The starting design is a 75-residue helical minibinder against the TrpR-like protein YerC/YecD from Bacillota. The target sequence may cover just one domain.

Target: MQLDKIKGKELEQLFEAILLLESIEDCYLFFDDLCTVNEMKSMAQRLEVARMLRDKQTYSQIEEETGASTATISRVKRCLNYGNGGYMAALDRLSGKKKA

Starting binder: GPEEEQRAIDRYFEALDELEEIVKRLGDEESRRFMRDLWARVMAELDSGPADFERLARMAERAVAEMRAKLAALQ

Here is the predicted structure of the unmutated complex.
């Protein structure tokens, strides 16, 4: 797991702060302060790519809808199949409208 | 040209999709390790500069052929 390289008090505090967010509005307030627009766009794009790949949509459909590069799509595809399961866990919860 | 590159990109993703299905059916650790090694080579190409999608497509297609042969040998 890549995050093991930076595991520590600061990273865990960040995750605790994220876990305390209770609404979309809370997310906007926190992440607008924390991240650049480009960082947020990149993260949102990767999640949508993951959703579309899970739903068996083609590379052409994904590129057209998200604007993701071939390299980005490849990286997300690798993570879906050989990563830590984080994309799939989140996407399954979103599909079921289950609370996190 | 752009059309040839697009066809190579399409072949690359089609091969990766098929490869995933075969490795799922095989289900063994050796096949999963083979896939991790393939992905390491793919990522090295994507990270090292302009990607050669014809080469990536051929690499993935050869991997499909190898895993198909493994699957056939079990039946």
């Amino acid at each position: 797991m890549q995050l093991d390289k930076i595991k520590g008090k600061e990273l865990e505090q960040l995750f605790e702060a994220i876990l305390l967010l209770e609404s979309i509005e809370d997310c906007y307030l926190f992440f607008d302060d924390l991240c650049t627009v480009n960082e947020m766009k990149s993260m949102a794009q990767r999640l949508e790519v993951a959703r579309m790949l899970r739903d068996k949509q083609t590379y052409s459909q994904i590129e057209e809808e998200t604007g993701a590069s071939t390299a980005t799509i490849s990286r997300v595809k690798r993570c879906l199949n050989y990563g830590n399961g984080g994309y799939m866990a989140a996407l399954d919860r979103l599909s079921g409208k289950k609370k996190a | 040209g752009p059309e040839e590159e697009q066809r190579a990109i399409d072949r690359y993703f089609e091969a990766l999709d098929e490869l995933e299905e075969i490795v799922k059916r095989l289900g063994d650790e050796e096949s999963r390790r083979f896939m991790r090694d393939l992905w390491a080579r793919v990522m090295a190409e994507l990270d090292s500069g302009p990607a050669d999608f014809e080469r990536l497509a051929r690499m993935a297609e050869r991997a499909v052929a190898e895993m198909r042969a493994k699957l056939a040998a079990l039946q």

Every structure and binding outcome here comes from computation, not experiment.

The binder sits on a largely helical, basic surface, mainly using its first two helices. On helix 1, Ile9 rests against target Tyr59, Tyr12 hydrogen-bonds to target Ser74, and Phe13 lies across target Tyr59, Thr70, Ile73 and Lys77. Binder Leu16 also touches that lysine, while Asp17 and Glu20 form salt bridges with it. Glu20 additionally hydrogen-bonds to target Asn81.

On helix 2, Met35 meets target Tyr82, Trp39 covers target Ser74, Lys77, Arg78 and Tyr82, and Met43 leans on target Arg75 and Arg78. Binder Leu46 touches target Ala71, and Asp47 pairs with target Arg75. Helix 3 contributes Phe53, against target Thr70.

Each trial edits the binder and is compared with the parent, meaning the best design so far.

## Trial 1: position 6

Compared with the parent, the binder carrying p.Gln6Leu shows a predicted loss of affinity. Gln6, early in helix 1, only grazes target Tyr59 and Ser60, and the leucine variant cannot be placed reliably on the target. A polar side chain may suit this rim position better, but such faint contacts explain little.

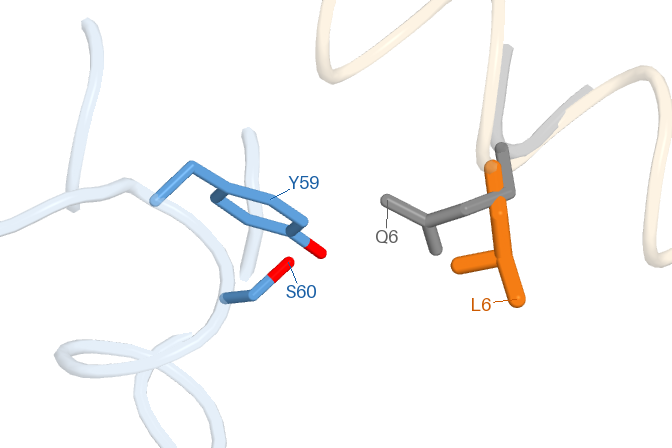
Binder p.Gln6Leu near target Tyr59 and Ser60, with the old side chain gray, the new one orange and target residues blue. Here and below, any dashes link polar atoms that lie close in one sampled model; the text follows the consensus of the predictions, so the two can differ.

## Trial 2: position 47

The binder bearing p.Asp47Gln is predicted to stick to the target less well than the parent. Asp47 on helix 2 forms a salt bridge with target Arg75, and the variant's docking is uncertain. Glutamine stays polar but drops the charge, so it may give up that pairing without offering anything in exchange.

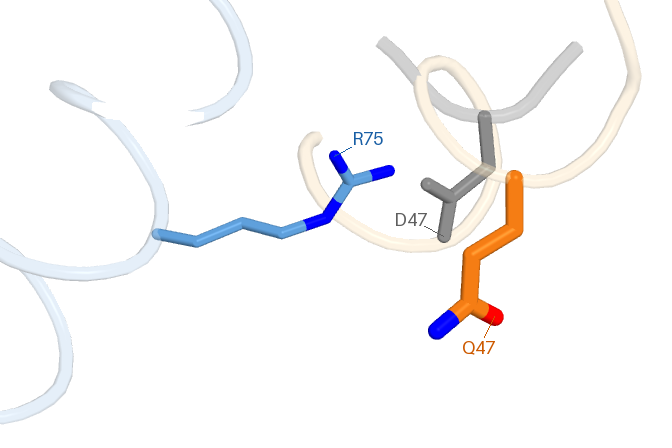
Binder p.Asp47Gln beside target Arg75.

## Trial 3: position 39

Following p.Trp39Tyr, the complex shows impaired binding in the model. The parent's indole spreads over target Ser74, Lys77, Arg78 and Tyr82, whereas no dependable arrangement emerges with tyrosine. Lysine and arginine have long aliphatic stems that lie well against a broad ring system, and a single ring probably covers too little of them.

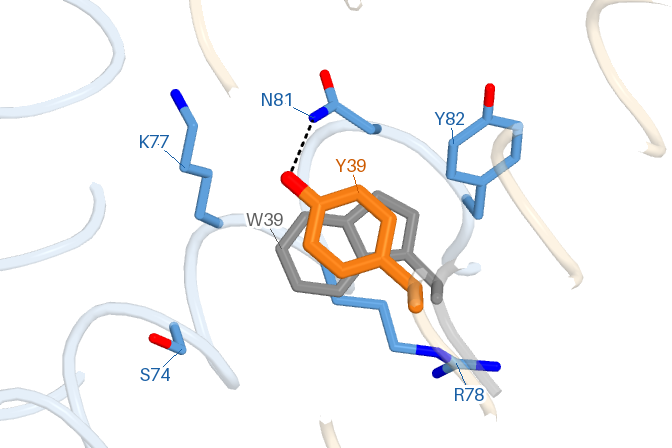
Binder p.Trp39Tyr among target Ser74, Lys77, Arg78, Asn81 and Tyr82.

## Trial 4: positions 13 and 46

Relative to the parent, the binder carrying p.Phe13Tyr + p.Leu46Gly shows a large predicted loss of affinity. Phe13 sits against target Tyr59, Thr70, Ile73 and Lys77, and Leu46 covers target Ala71. The variant has no well-defined binding mode. One edit adds a hydroxyl to a mostly nonpolar contact, and the other removes a side chain and may loosen helix 2. This trial alone cannot separate them.

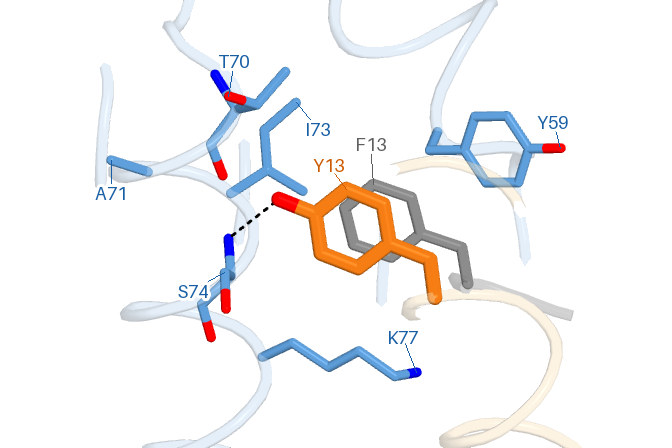
Binder p.Phe13Tyr, with target Tyr59, Thr70, Ala71, Ile73, Ser74 and Lys77.

## Trial 5: positions 20 and 39

The binder bearing p.Glu20Ser + p.Trp39Leu is expected to hold the target more weakly than the parent. Serine lacks the charge and reach with which Glu20 engages target Lys77 and Asn81, and leucine lacks the flat face that Trp39 lays between target Ser74 and Tyr82. Either could matter, and the variant's placement is too doubtful to show new contacts.

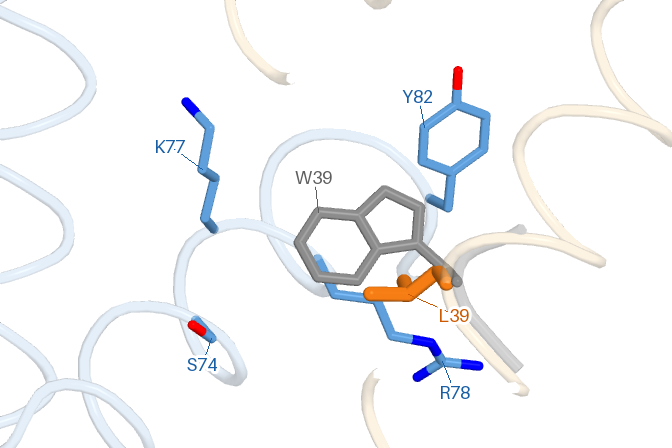
Binder p.Trp39Leu overlaid on the parent's pose, with target Ser74, Lys77, Arg78 and Tyr82.

## Trial 6: position 39

With p.Trp39Leu alone, modelled binding is impaired, and the docking is again unresolved. Hydrophobicity by itself apparently cannot replace the indole's broad contact around target Lys77, Arg78 and Tyr82. Since this edit suffices for a setback, the previous trial says little about serine at binder position 20.

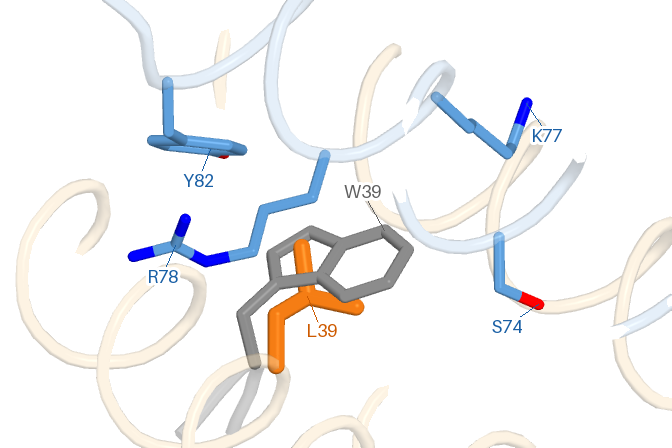
Binder p.Trp39Leu as a single edit, superposed on the parent's pose near target Ser74, Lys77, Arg78 and Tyr82.

## Trial 7: position 47

Against the parent, the binder carrying p.Asp47Asn shows a large drop in predicted affinity. Asparagine nearly matches aspartate in shape but cannot form its salt bridge with target Arg75, and no trustworthy pose is found. Both neutral amides seem poor substitutes. Asparagine's low helix propensity might explain why it fares worse than glutamine.

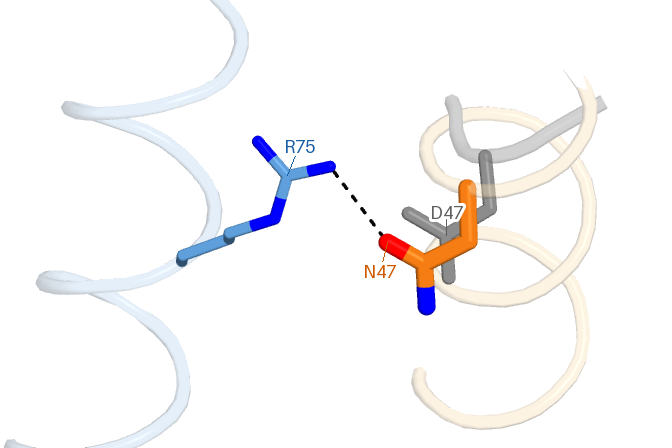
Binder p.Asp47Asn next to target Arg75.

## Trial 8: position 13

The binder bearing p.Phe13Met is predicted to grip the target less well than the parent. A flexible chain replaces the rigid ring lying against target Tyr59, Thr70, Ile73 and Lys77, and the binder's position becomes uncertain. Methionine is still nonpolar, so this patch probably favors an aromatic face in particular.

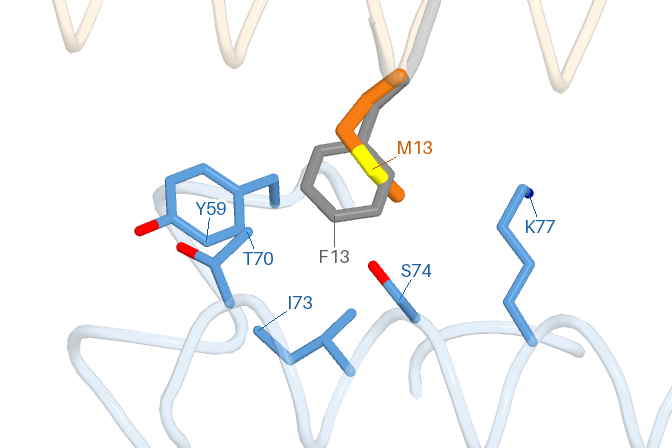
Binder p.Phe13Met laid over the parent's pose, with target Tyr59, Thr70, Ile73, Ser74 and Lys77.

## Trial 9: position 16

Following p.Leu16Ala, the complex shows weaker computed binding. Leu16 on helix 1 rests against target Lys77, while the alanine variant settles into no clear orientation. Trimming the side chain to a methyl group plausibly leaves a gap beside the lysine's stem, and it may also weaken the binder's own helix packing.

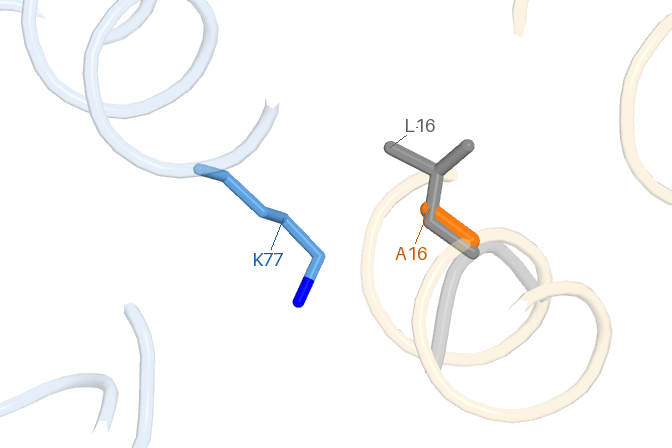
Binder p.Leu16Ala superposed on the parent's pose beside target Lys77.

## Trial 10: position 13

Compared with the parent, the binder carrying p.Phe13Tyr shows a predicted loss of affinity, and its pose is unreliable. The only addition is a hydroxyl at the ring's tip, which may be awkward to accommodate among target Tyr59, Thr70 and Ile73. The loss is smaller than in trial 4, suggesting that p.Leu46Gly added damage there.

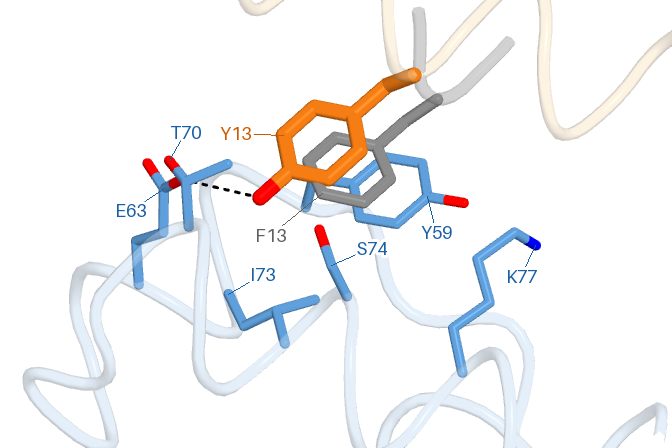
Binder p.Phe13Tyr amid target Tyr59, Glu63, Thr70, Ile73, Ser74 and Lys77.

## Trial 11: position 39

The binder bearing p.Trp39His is expected to stick less well than the parent. Histidine keeps an aromatic ring with an NH group, yet no convincing complex forms in the model. It is smaller and more polar than tryptophan, so like tyrosine and leucine it probably underfills the stretch between target Ser74 and Tyr82.

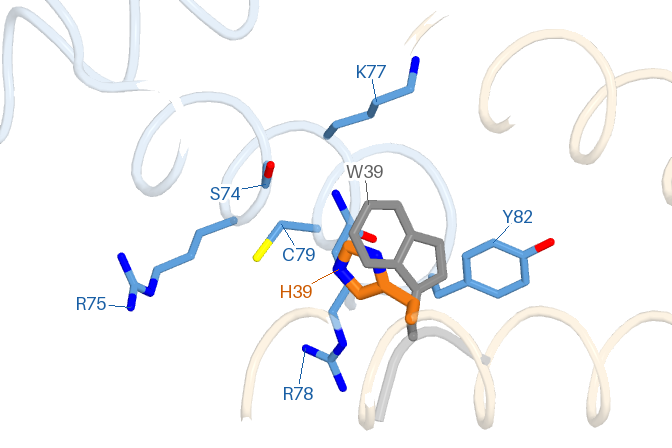
Binder p.Trp39His overlaid on the parent's pose, with target Ser74, Arg75, Lys77, Arg78, Cys79 and Tyr82.

## Trial 12: position 46

Following p.Leu46Asp, predicted binding is severely impaired. Leu46 makes a nonpolar contact with target Ala71, and the aspartate variant cannot be docked with any certainty. A carboxylate against a methyl group would give up water without gaining a partner. The target's basic character apparently does not make an acid welcome everywhere.

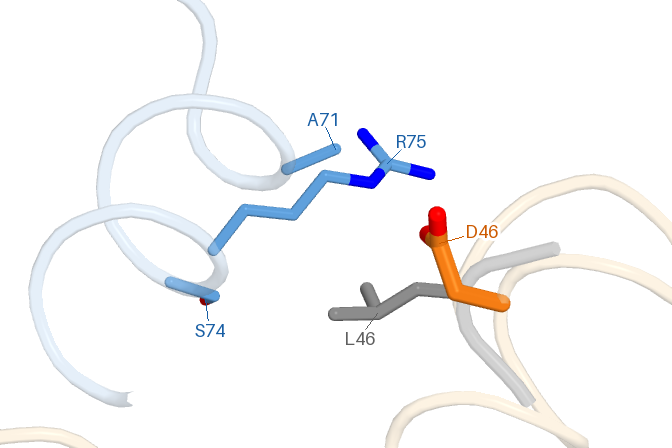
Binder p.Leu46Asp near target Ala71, Ser74 and Arg75.

## Trial 13: position 47

Relative to the parent, the binder carrying p.Asp47Met shows a predicted gain in affinity. The salt bridge with target Arg75 disappears and methionine only brushes that residue, so the contacts do not explain the gain. Methionine favors helices and is less polar than either amide, which may help. Lost charge cannot be the whole story behind trials 2 and 7. This variant becomes the parent.

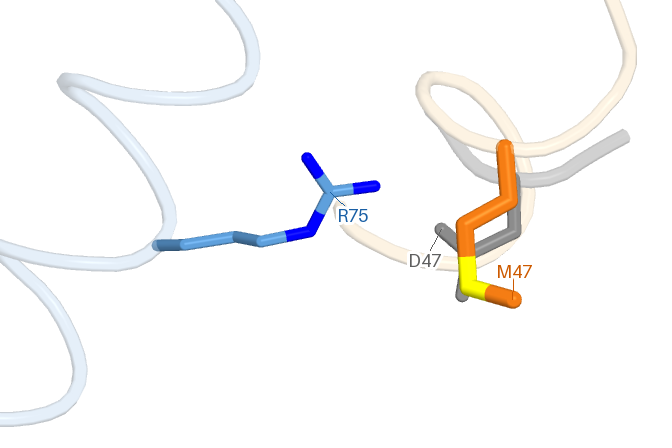
Binder p.Asp47Met alongside target Arg75.

## Trial 14: positions 6 and 35

The binder bearing p.Gln6Ile + p.Met35Ala is predicted to hold the target far less well than the parent. Gln6 makes only glancing contact with target Tyr59 and Ser60, Met35 lies against target Tyr82, and the variant's placement is unclear. Uncovering that tyrosine could be costly, but a nonpolar residue at position 6 also fared poorly in trial 1, so neither edit can be singled out.

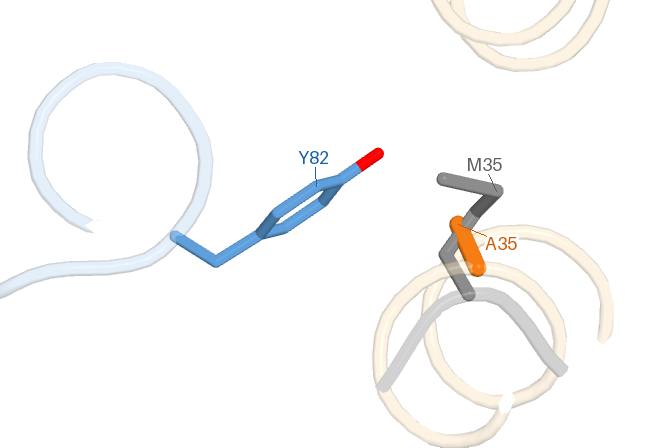
Binder p.Met35Ala beside target Tyr82.

## Trial 15: positions 13 and 43

Following p.Phe13Trp + p.Met43Leu, the complex shows improved binding in the model. In the current parent, Phe13 touches target Tyr59, Thr70 and Ile73. Tryptophan keeps these and reaches target Ser74 and Lys77 too. Leu43 retains methionine's contacts with target Arg75 and Arg78 and also meets Ser74.

The surroundings shift as well. Binder Asp17 now lies against target Tyr59 and hydrogen-bonds to it, and binder Arg36 meets target Tyr82. Meanwhile, binder Ile9, Leu16 and Glu20 lose their packing against target Tyr59, Lys77 and Asn81, respectively.

A wider aromatic face without tyrosine's hydroxyl would fit the earlier results at position 13, but neither edit is tested alone. Both are carried forward.

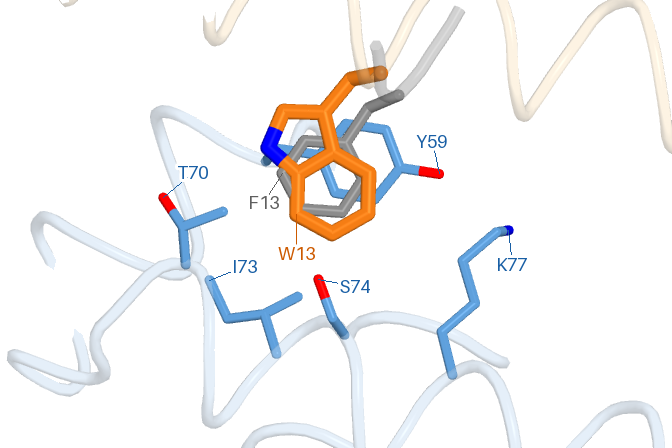
Binder p.Phe13Trp against target Tyr59, Thr70, Ile73, Ser74 and Lys77.

## Trial 16: position 40

Against the parent, the binder carrying p.Ala40Asp shows a large predicted loss of affinity. Ala40 has no consistent contact with the target, and the variant's pose is in doubt, so contacts offer no explanation. Although target Arg78 is nearby, aspartate is a much poorer helix former than alanine and might disturb helix 2 right beside Trp39.

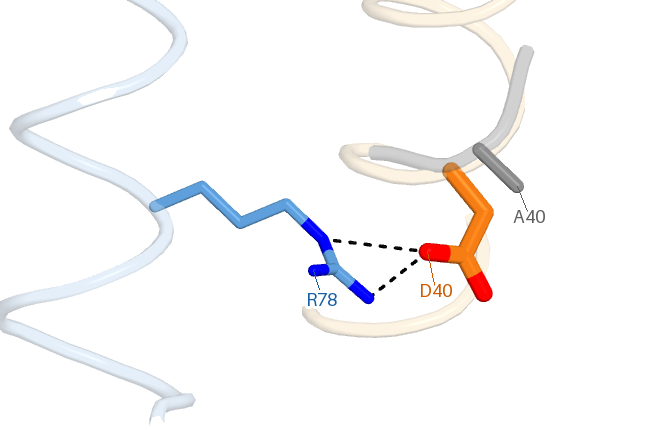
Binder p.Ala40Asp near target Arg78.

## Trial 17: position 39

The binder bearing p.Trp39Tyr is expected to stick far less well than the parent, which now differs from the one in trial 3. Trp39 still spans target Ser74, Lys77, Arg78 and Tyr82, and tyrosine again leaves the docking unsettled. The changes elsewhere do not appear to have relieved the need for a large ring here.

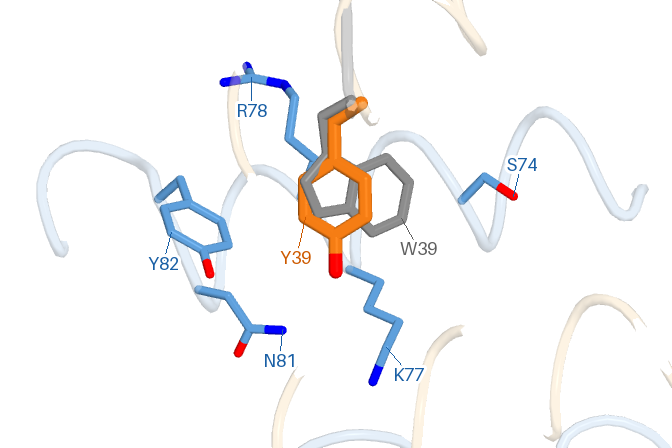
Binder p.Trp39Tyr laid over the parent's pose, with target Ser74, Lys77, Arg78, Asn81 and Tyr82.

## Trial 18: position 20

Following p.Glu20Asp, computed binding is greatly improved. In this parent, Glu20 has only its salt bridge with target Lys77. Aspartate preserves that pairing and adds hydrogen bonds to target Asn81 and Tyr82. Being one methylene shorter, it seems to place the same charge where these partners can share it, with less flexibility to give up. The edit joins the parent.

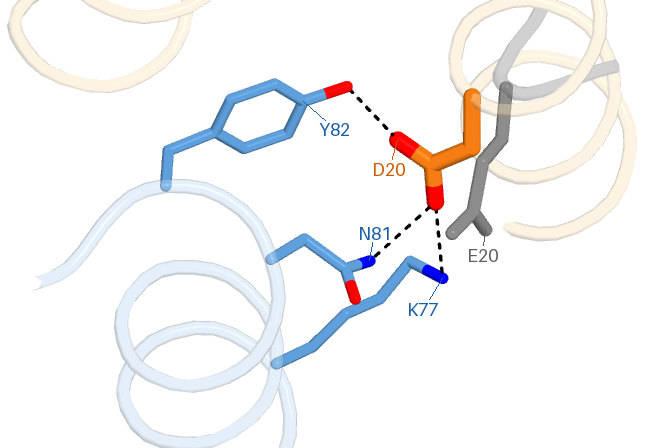
Binder p.Glu20Asp with target Lys77, Asn81 and Tyr82.

## Trial 19: positions 36 and 47

Compared with the parent, the binder carrying p.Arg36Leu + p.Met47Asp shows essentially no change in predicted affinity. Leu36 lies against target Tyr82 as arginine did, and Asp47 restores the salt bridge with target Arg75 in place of methionine's faint touch. The edits could each be neutral or could offset one another. Neither is kept.

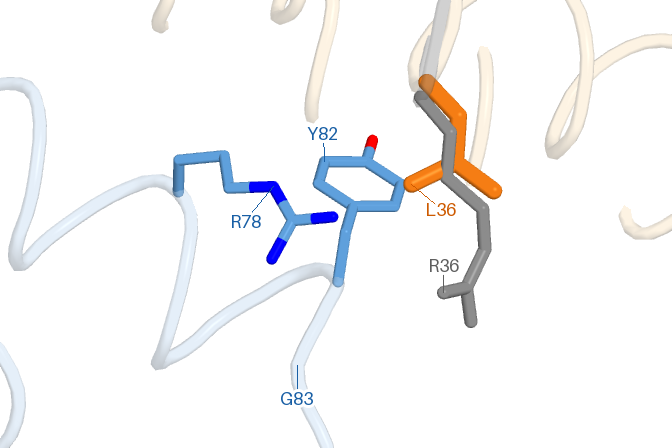
Binder p.Arg36Leu near target Arg78, Tyr82 and Gly83.

## The resulting design

The best design comes from trial 18 and carries p.Phe13Trp + p.Glu20Asp + p.Met43Leu + p.Asp47Met. It is predicted to bind far better than the start, and its interface is modelled with confidence.

Final binder: GPEEEQRAIDRYWEALDELDEIVKRLGDEESRRFMRDLWARVLAELMSGPADFERLARMAERAVAEMRAKLAALQ

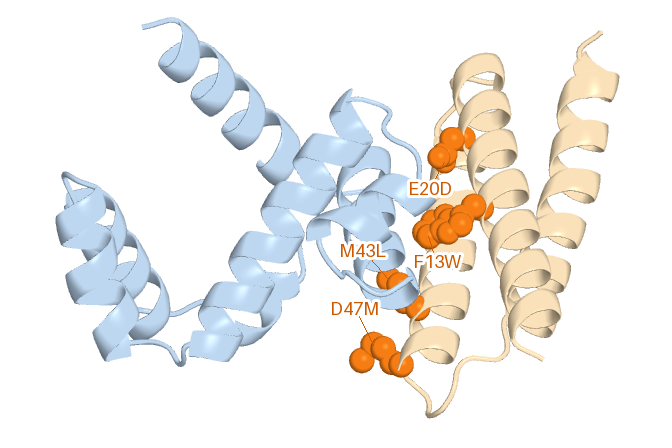
The whole final complex, with the target pale blue, the binder pale orange and side chains that differ from the start as orange spheres.

The predictions favor broad aromatic faces at binder positions 39 and 13. Trp39, across target Ser74, Lys77, Arg78 and Tyr82, outperforms every replacement tried. At 13, facing target Tyr59, Thr70 and Ile73, phenylalanine beats tyrosine and methionine, and tryptophan does better still when paired with Leu43.

They also favor well-placed acids around target Lys77. The short Asp20 links it with target Asn81 and Tyr82, while Asp17 links it with target Tyr59. Leu46 is best kept nonpolar against target Ala71. Supporting contacts, not tested individually, come from binder Tyr12 and Phe53 near target Thr70, and from Arg32, Met35 and Arg36 around target Tyr82. Binder Lys24 lies close to the like-charged target Lys56, a possible liability left untested.

The computed results argue against smaller side chains at 39, aspartate at 40 or 46, leucine at 6 and, at least in the starting design, alanine at 16. At 47 they favor methionine or aspartate over a neutral amide, so the salt bridge with target Arg75 appears optional.